# Antibody recognition of a phage transcription regulator

The target was the negative regulator of transcription from an Escherichia phage: MHMNKRTNRQDWHRADIVAELRKRNMSLAELGRSNHLSSSTLKNALDKRYPKAEKIIADALGMTPQDIWPSRY

The starting antibody Fv, numbered sequentially along each chain, was: VH: EVQLVQSGAEVKKPGESLKISCKGSGYTDDDYRMGWVRQMPGKGLEWMGMINLFLSTIRYSPSFQGQVTISADKSITTAYLQWSSLKASDTAMYYCARVPYIGSPPEEKPWGQGTLVTVSS VL: DIVMTQTPLSSPVTLGQPASISCRSSQSLSFLLGINLVSWLQQRPGQPPRLLIYKASNRFSGVPDRFSGSGAGTDFTLKISRVEAEDVGVYYCMQTFLLPRTFGGGTKVEIK

Structure prediction before any mutation:
């Protein structure tokens, strides 16, 4: 069974997203700088749909945006 | 049906340039990643780097940074591995592989057939 | 980079007997919700690698049930319950937690 089919309405908690970035020695601020976006732009993706920022964060974690925010997709 | 098809075997001399290719077909998703793996004769597998074809981002293993160039042409779903000046130590089999996202199921046939590169005087 | 230490280097096995391959990572491969990001690959002579196990314990489609993966954190094991002639080849663990991905040194399984 594909993992998302039973849990596709449960978005990751923002604390879990930040924690997984930290395991990889990353922060939203650093990720924003390396992709020429402000840290507030990336932080906004934690609260609301923001496709480009979502793809940047998800790729850093090896995930798709749908994996992290299934309710948005 | 999905597959990765790599360019044919190469025999080169030290100092020559080379660009090998890996073409994907049958894949329907827009957002995927392609990795390159080296296997020196009689040795194990070594991760060289990866390109995200949608984002056009490239990540190299440190030991390959500056030694090769990874690139892609999304319009023909093809990734490339390129040397500006080959060394005899570049003699190896080179595989390409699709790199699935963690939340996605593994794909069938995610590895290309390999491209043998022989570099000798 | 995450170092993957794989043992043994060679595993000669009598047909029908079990084989066990160990892989130890230099740091935890545990992802959110206890998912362990390690895969096991099989490379038969003259062939590209083939996925056997992903996320430490999930058998890929078409892989015989004599192959099983286990482990968590930094210690992982691939077991073949009864080795068959078609199982000859080199087996690799691969961590998929960080970039660059890294492989164990490989274990050659052969029939004695």
């Amino acid at each position: 069974m594909h993992m998302n089919k039973r849990t596709n309405r449960q978005d990751w908690h923002r604390a879990d997203i930040v924690a997984e970035l930290r395991k990889r020695n990353m922060s939203l601020a650093e990720l924003g700088r390396s992709n020429h976006l402000s840290s507030s732009t990336l932080k906004n993706a934690l609260d609301k749909r923001y496709p480009k920022a979502e793809k940047i964060i998800a790729d850093a974690l090896g995930m798709t945006p749908q994996d992290i925010w299934p309710s948005r997709y | 049906e999905v597959q990765l098809v790599q360019s044919g075997a190469e025999v080169k001399k030290p100092g020559e340039s080379l660009k090998i290719s890996c073409k994907g077909s049958g894949y329907t998703d827009d957002d995927y990643r392609m990795g390159w793996v080296r296997q020196m004769p009689g040795k194990g597998l070594e991760w060289m780097g990866m390109i995200n074809l949608f984002l056009s981002t490239i990540r190299y293993s440190p030991s390959f940074q500056g030694q090769v160039t990874i690139s892609a042409d999304k319009s023909i779903t093809t990734a490339y591995l390129q040397w500006s000046s080959l060394k005899a130590s570049d003699t190896a089999m080179y595989y390409c592989a699709r790199v699935p996202y963690i939340g996605s199921p593994p794909e069938e046939k995610p590895w290309g057939q390999g491209t043998l590169v022989t570099v000798s005087s | 980079d995450i170092v993957m230490t794989q043992t043994p280097l060679s595993s000669p096995v009598t047909l029908g007997q079990p084989a066990s391959i160990s892989c130890r990572s230099s740091q935890s491969l545990s992802f959110l919700l206890g998912i362990n990001l390690v895969s096991w690959l099989q490379q038969r002579p003259g062939q590209p690698p083939r996925l056997l196990i992903y996320k430490a314990s999930n058998r890929f489609s078409g892989v015989p049930d004599r192959f099983s993966g286990s482990g968590a954190g930094t210690d992982f094991t691939l077991k073949i319950s009864r080795v068959e002639a078609e199982d000859v080849g080199v087996y690799y663990c691969m961590q998929t937690f960080l970039l660059p991905r890294t492989f164990g040194g490989g274990t050659k399984v052969e029939i004695k």

All structures and binding outcomes here were computed, not measured.

## Heavy-chain loops and light-chain CDR1

The first design combined heavy-chain Thr57 to Lys, heavy-chain Ile102 to Met and light-chain Ser30 to Trp. Thr57 had grazed target Asp59, Ile102 had lain against target Gly62 and Met63 with a backbone hydrogen bond to Gly62, and Ser30 had bonded through its backbone to target Lys23. The mutations were predicted to render the binder far less potent, and were discarded. No reliable complex emerged, and no single mutation could be blamed.

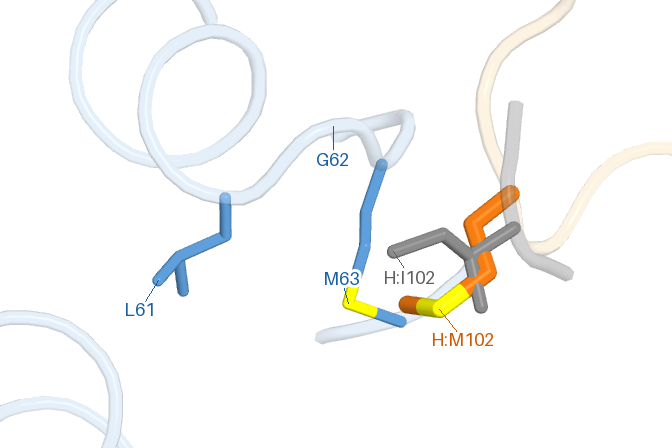
Heavy-chain Ile102 to Met beside target Leu61, Gly62 and Met63, with the old side chain gray, the new one orange and the target blue. These views use one predicted model apiece and draw its polar contacts as dashes; the description keeps to bonds found in a majority of the models.

Heavy-chain Tyr101, which rested on target Gly62, Met63 and Thr64, was changed to Ser. Carrying this mutation, the binder was predicted to bind like the running best, so Tyr stayed. Ser touched target Met63 and hydrogen-bonded to Asp67 and the Thr64 backbone, perhaps offsetting the lost ring.

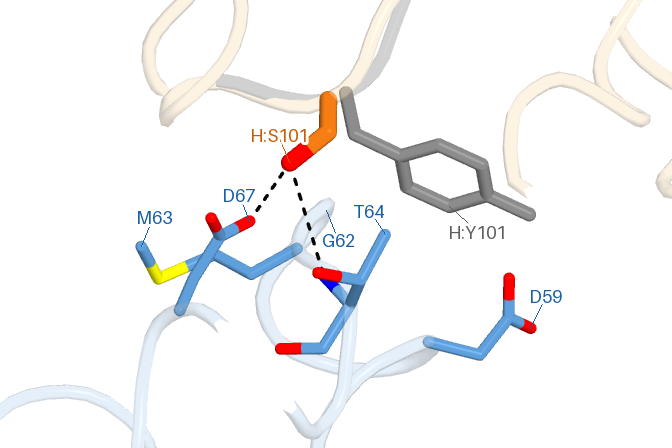
Heavy-chain Tyr101 to Ser near target Met63, Thr64 and Asp67.

Light-chain Ile35 to Ser altered a residue with no consistent target contact. The predicted outcome was essentially unchanged affinity, and Ile remained. Ser was equally uninvolved, which probably explained the tolerance.

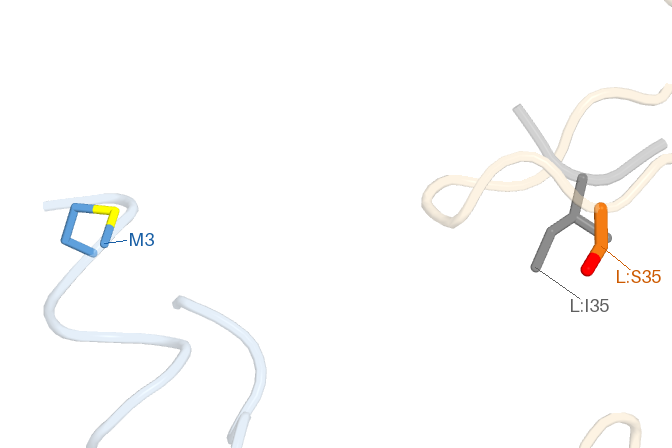
Light-chain Ile35 to Ser near target Met3.

The next design joined heavy-chain Tyr101 to Gln with light-chain Leu32 to Met and Phe97 to Tyr. On the target, Tyr101 had covered Gly62 through Thr64, Leu32 had met Trp12, Asp16 and Glu20, and Phe97 had met Lys23 and Arg24. The mutations left modelled potency about the same and were not kept. Gln preserved the packing of Tyr101, Met retained only target Trp12, and Tyr97 exchanged packing for hydrogen bonds to target Glu20 and Lys23. Gains and losses may have cancelled.

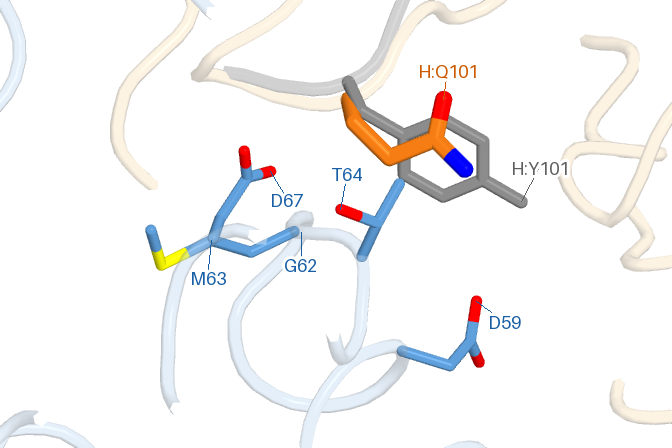
Heavy-chain Tyr101 to Gln beside target Gly62, Met63 and Thr64.

Heavy-chain Gly103, which only brushed target His2, Asn4, Met63 and Asp67, became Arg. With this mutation, the binder was predicted to bind better, and it became the running best. Arg lay against target Met63 and Asp67, while heavy-chain Tyr101 gained packing and a hydrogen bond with target Asp59. Adding a side chain where glycine had none apparently outweighed some lost light-chain contacts.

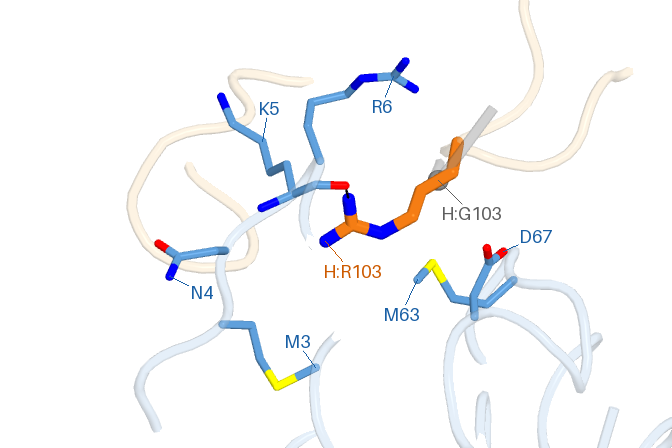
Heavy-chain Gly103 to Arg near target Asn4, Met63 and Asp67.

## Around target Asp59

Heavy-chain Arg33, salt-bridged to target Asp59, was mutated to Asn. The prediction was a large loss of affinity, and Arg stayed. The binder could not be placed with confidence, plausibly because a short, neutral amide could not replace the charge pair.

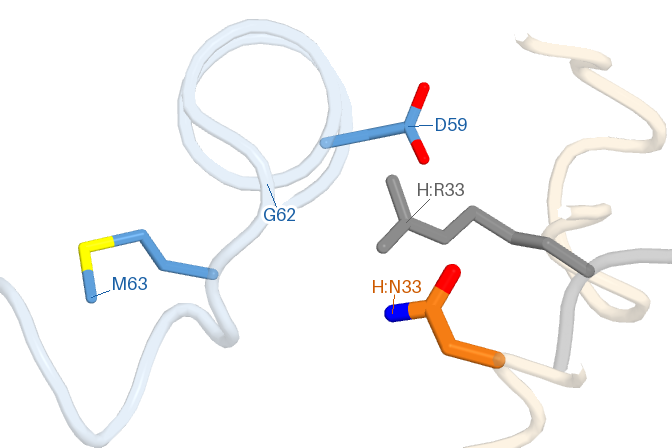
Heavy-chain Arg33 to Asn near target Asp59, Gly62 and Met63.

Heavy-chain Arg33 to His replaced the same salt-bridging residue. This rendered the binder far less potent in the prediction and was dropped. His hydrogen-bonded to target Asp59, but the binder shifted and heavy-chain Tyr101 lost its hold on that aspartate. Both replacements suggested a need for arginine's reach and positive charge.

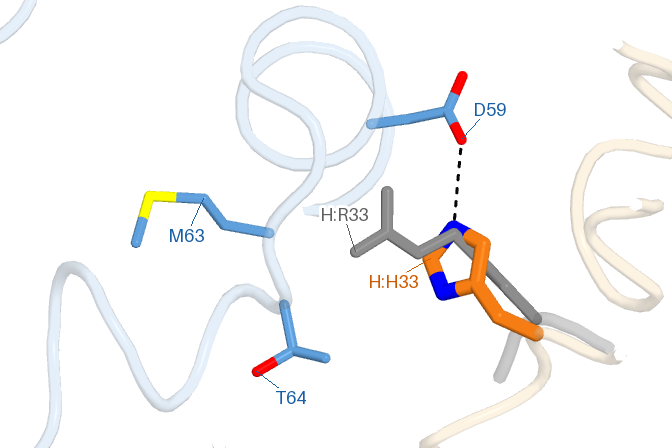
Heavy-chain Arg33 to His near target Asp59, with the old binder overlaid on the new pose.

Heavy-chain Tyr101 to Ser was tried again, now that Tyr engaged target Asp59 as well as Gly62 through Thr64. Carrying Ser, the binder was predicted to bind far worse than the running best, which kept Tyr. No dependable arrangement was found. The once tolerated mutation may have become costly because Tyr had acquired a larger role alongside heavy-chain Arg103.

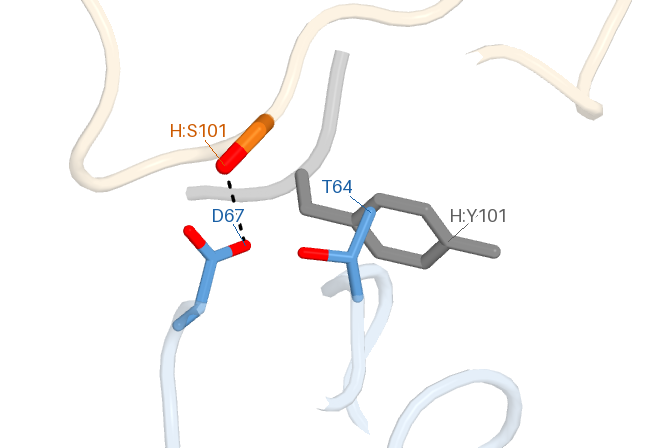
Heavy-chain Tyr101 to Ser near target Thr64 and Asp67, with the old binder overlaid on the new pose.

Heavy-chain Leu55, nestled against Lys55, Ile56 and Asp59 on a target helix, became Asn. Predicted affinity fell, and Leu was retained. Asn only skimmed the helix, the binder moved, and heavy-chain Arg33 and Asn52 lost their bonds to target Asp59. Leucine's nonpolar packing probably helped keep those polar partners aligned.

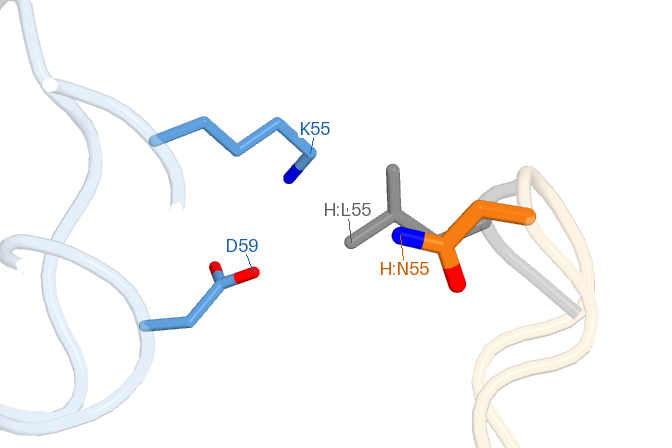
Heavy-chain Leu55 to Asn near target Lys55 and Asp59, with the old binder overlaid on the new pose.

## Around target Met63

Light-chain Phe31 to Tyr added a hydroxyl to a ring seated against target Trp12, Glu20 and Met63. The mutation made the binder far less potent in the model and was rejected. Tyr touched target Arg24 and Met63 but left Trp12 and Glu20, suggesting that the original niche could not accommodate a polar tip.

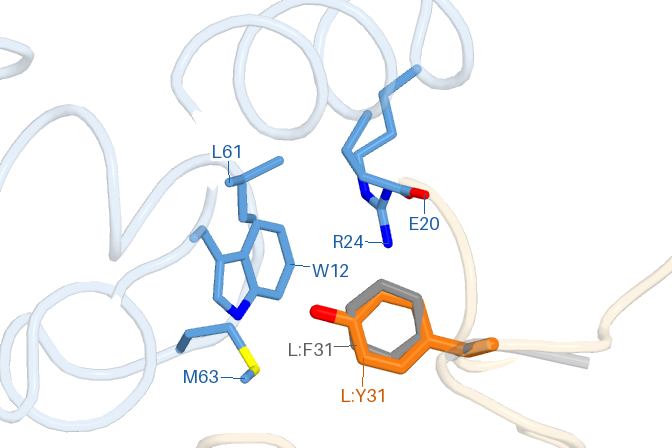
Light-chain Phe31 to Tyr among target Trp12, Glu20, Arg24 and Met63.

Heavy-chain Arg103, lying on target Met63 and Asp67, was changed to Leu. The resulting binder was expected to bind like the running best, and Arg stayed. In a shifted pose, Leu kept both contacts and added target Thr7, implying that packing mattered more here than charge.

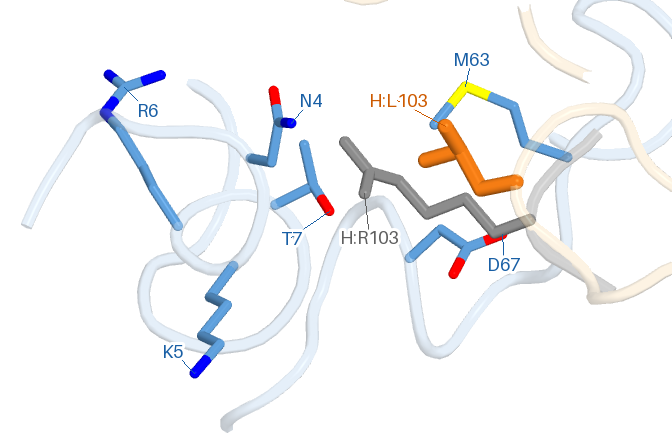
Heavy-chain Arg103 to Leu near target Thr7, Met63 and Asp67.

Heavy-chain Ile102 to Val shortened the side chain against target Gly62 and Met63. No appreciable change in affinity was predicted, and the design was set aside. Val preserved the packing and the backbone hydrogen bond to target Gly62, so the extra carbon seemed dispensable.

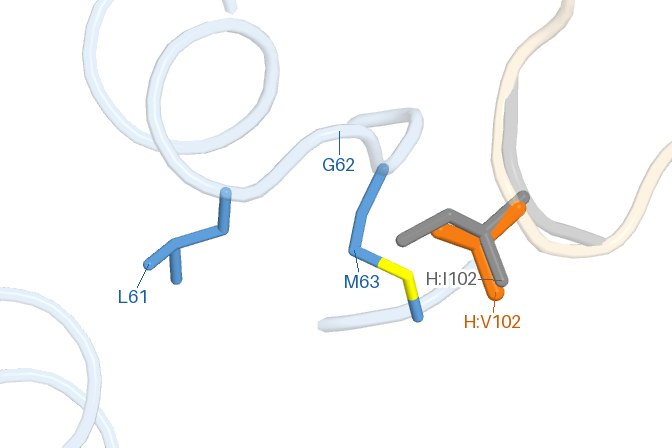
Heavy-chain Ile102 to Val beside target Leu61, Gly62 and Met63.

## Light-chain CDR3 and heavy-chain CDR2

Light-chain Leu99, which had no lasting contact with the target, became Asn. This rendered the binder slightly more potent by prediction, making it the running best. Asn made no steady contact either, leaving the small gain unexplained.

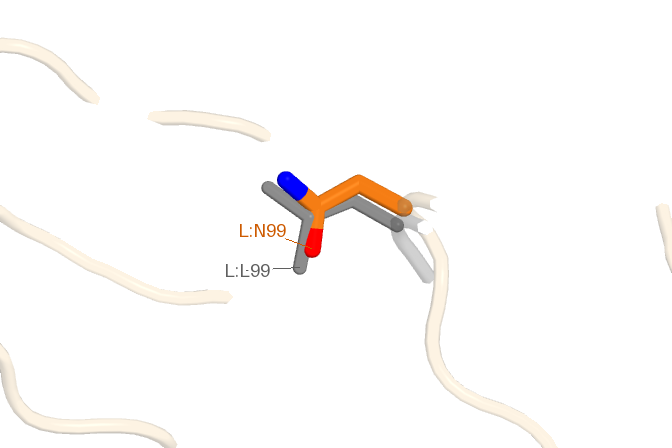
Light-chain Leu99 to Asn, with no target residue near enough to draw.

Heavy-chain Arg59 to Phe and Ile102 to Val were then combined with light-chain Leu98 to Gln. Arg59 had touched target Met26, Ile102 target Gly62 and Met63, and Leu98 target Arg24. Carrying all three, the binder was predicted to bind better than the running best and replaced it. Each new residue kept its predecessor's contacts, while light-chain Phe97 regained packing against target Lys23 and Arg24 and a backbone hydrogen bond to Arg24. That may have supplied the gain, though no mutation could be credited alone.

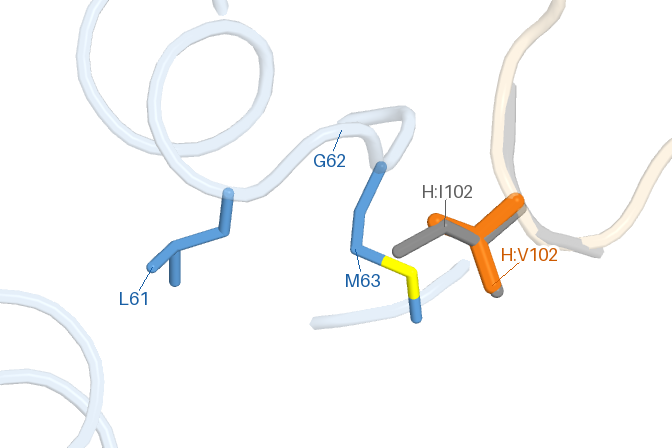
Heavy-chain Ile102 to Val against target Leu61, Gly62 and Met63.

Heavy-chain Phe59, resting on target Met26, was reverted to Arg. The computed outcome was about the same affinity, so Phe remained. Arg also lay against that methionine, suggesting that the ring was not essential to the preceding gain.

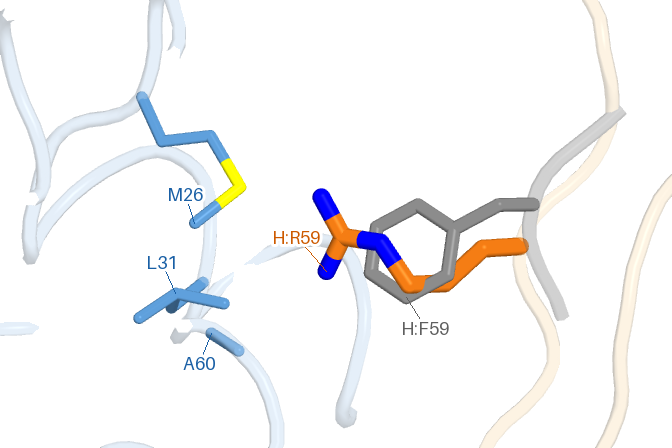
Heavy-chain Phe59 to Arg near target Met26, Leu31 and Ala60.

## Near target Asp67 and Trp12

Heavy-chain Arg103, which touched target Met63 and Asp67 but sat near the like-charged target Arg9, became Tyr. The mutation was predicted to render the binder less potent and was not adopted. Tyr kept both packing partners, but heavy-chain Tyr101 lost target Thr64 and heavy-chain Val102 lost target Met63. A rigid ring may have disturbed the loop more than Arg or Leu did.

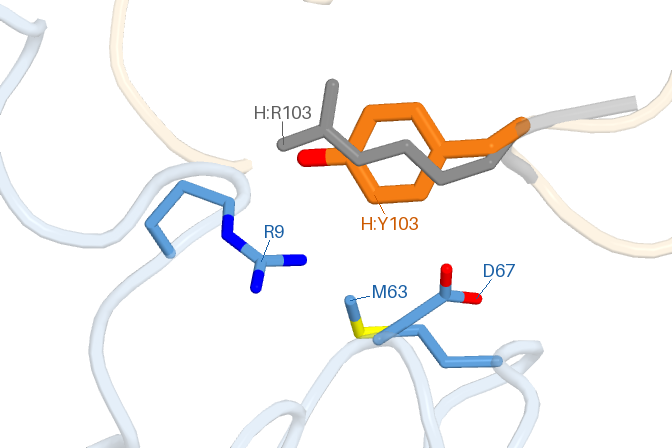
Heavy-chain Arg103 to Tyr near target Arg9, Met63 and Asp67.

Light-chain Phe31, now against target Trp12, Glu20, Arg24 and Met63, was mutated to Lys. With Lys, the binder was predicted to bind far worse than the running best, which stood. Lys merely grazed target Glu20 and Lys23, and light-chain Phe97 also lost contacts. As with Tyr, the site appeared to prefer a wholly nonpolar side chain.

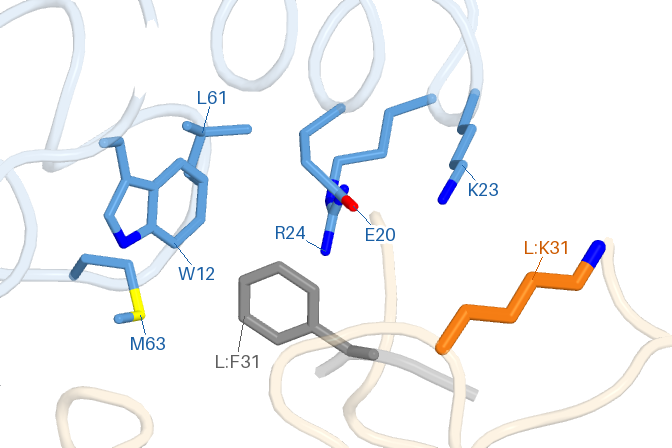
Light-chain Phe31 to Lys among target Trp12, Glu20, Lys23, Arg24 and Met63.

## The whole interface

The best design carried heavy-chain Arg59 to Phe, Ile102 to Val and Gly103 to Arg, with light-chain Leu98 to Gln and Leu99 to Asn. It was predicted to bind far better than the start, with moderate confidence in the modelled interface.

Its sequence was: VH: EVQLVQSGAEVKKPGESLKISCKGSGYTDDDYRMGWVRQMPGKGLEWMGMINLFLSTIFYSPSFQGQVTISADKSITTAYLQWSSLKASDTAMYYCARVPYVRSPPEEKPWGQGTLVTVSS VL: DIVMTQTPLSSPVTLGQPASISCRSSQSLSFLLGINLVSWLQQRPGQPPRLLIYKASNRFSGVPDRFSGSGAGTDFTLKISRVEAEDVGVYYCMQTFQNPRTFGGGTKVEIK

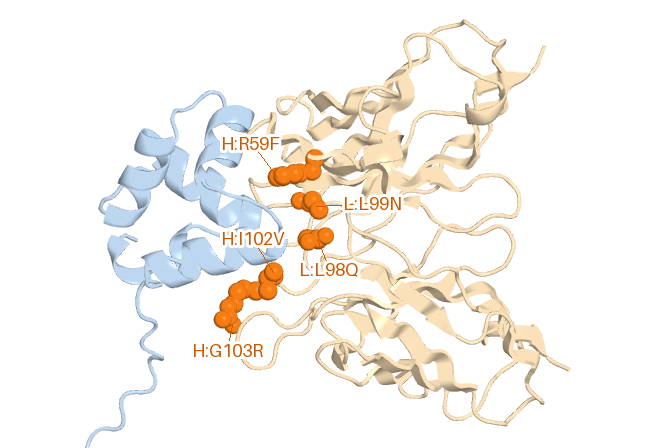
The final complex, with the target pale blue, the binder pale orange and the mutated side chains as orange spheres.

The predictions favored a binder that surrounded target Asp59 with a long cation at heavy-chain Arg33 and hydrogen-bond donors at heavy-chain Asn52 and Tyr101, supported by nonpolar heavy-chain Leu55. Along target Gly62, Met63 and Asp67, they favored Ile or Val at heavy-chain position 102, with its backbone hydrogen bond intact, and Arg or Leu at 103. Light-chain Phe31 supplied a nonpolar ring against target Trp12 and Met63, while light-chain Phe97 covered target Lys23 and Arg24.

The predictions argued against Asn or His at heavy-chain position 33, Asn at 55, Gly or Tyr at 103, and Ser at 101 once Arg103 was present. They also strongly disfavored a hydroxyl or a positive charge at light-chain position 31.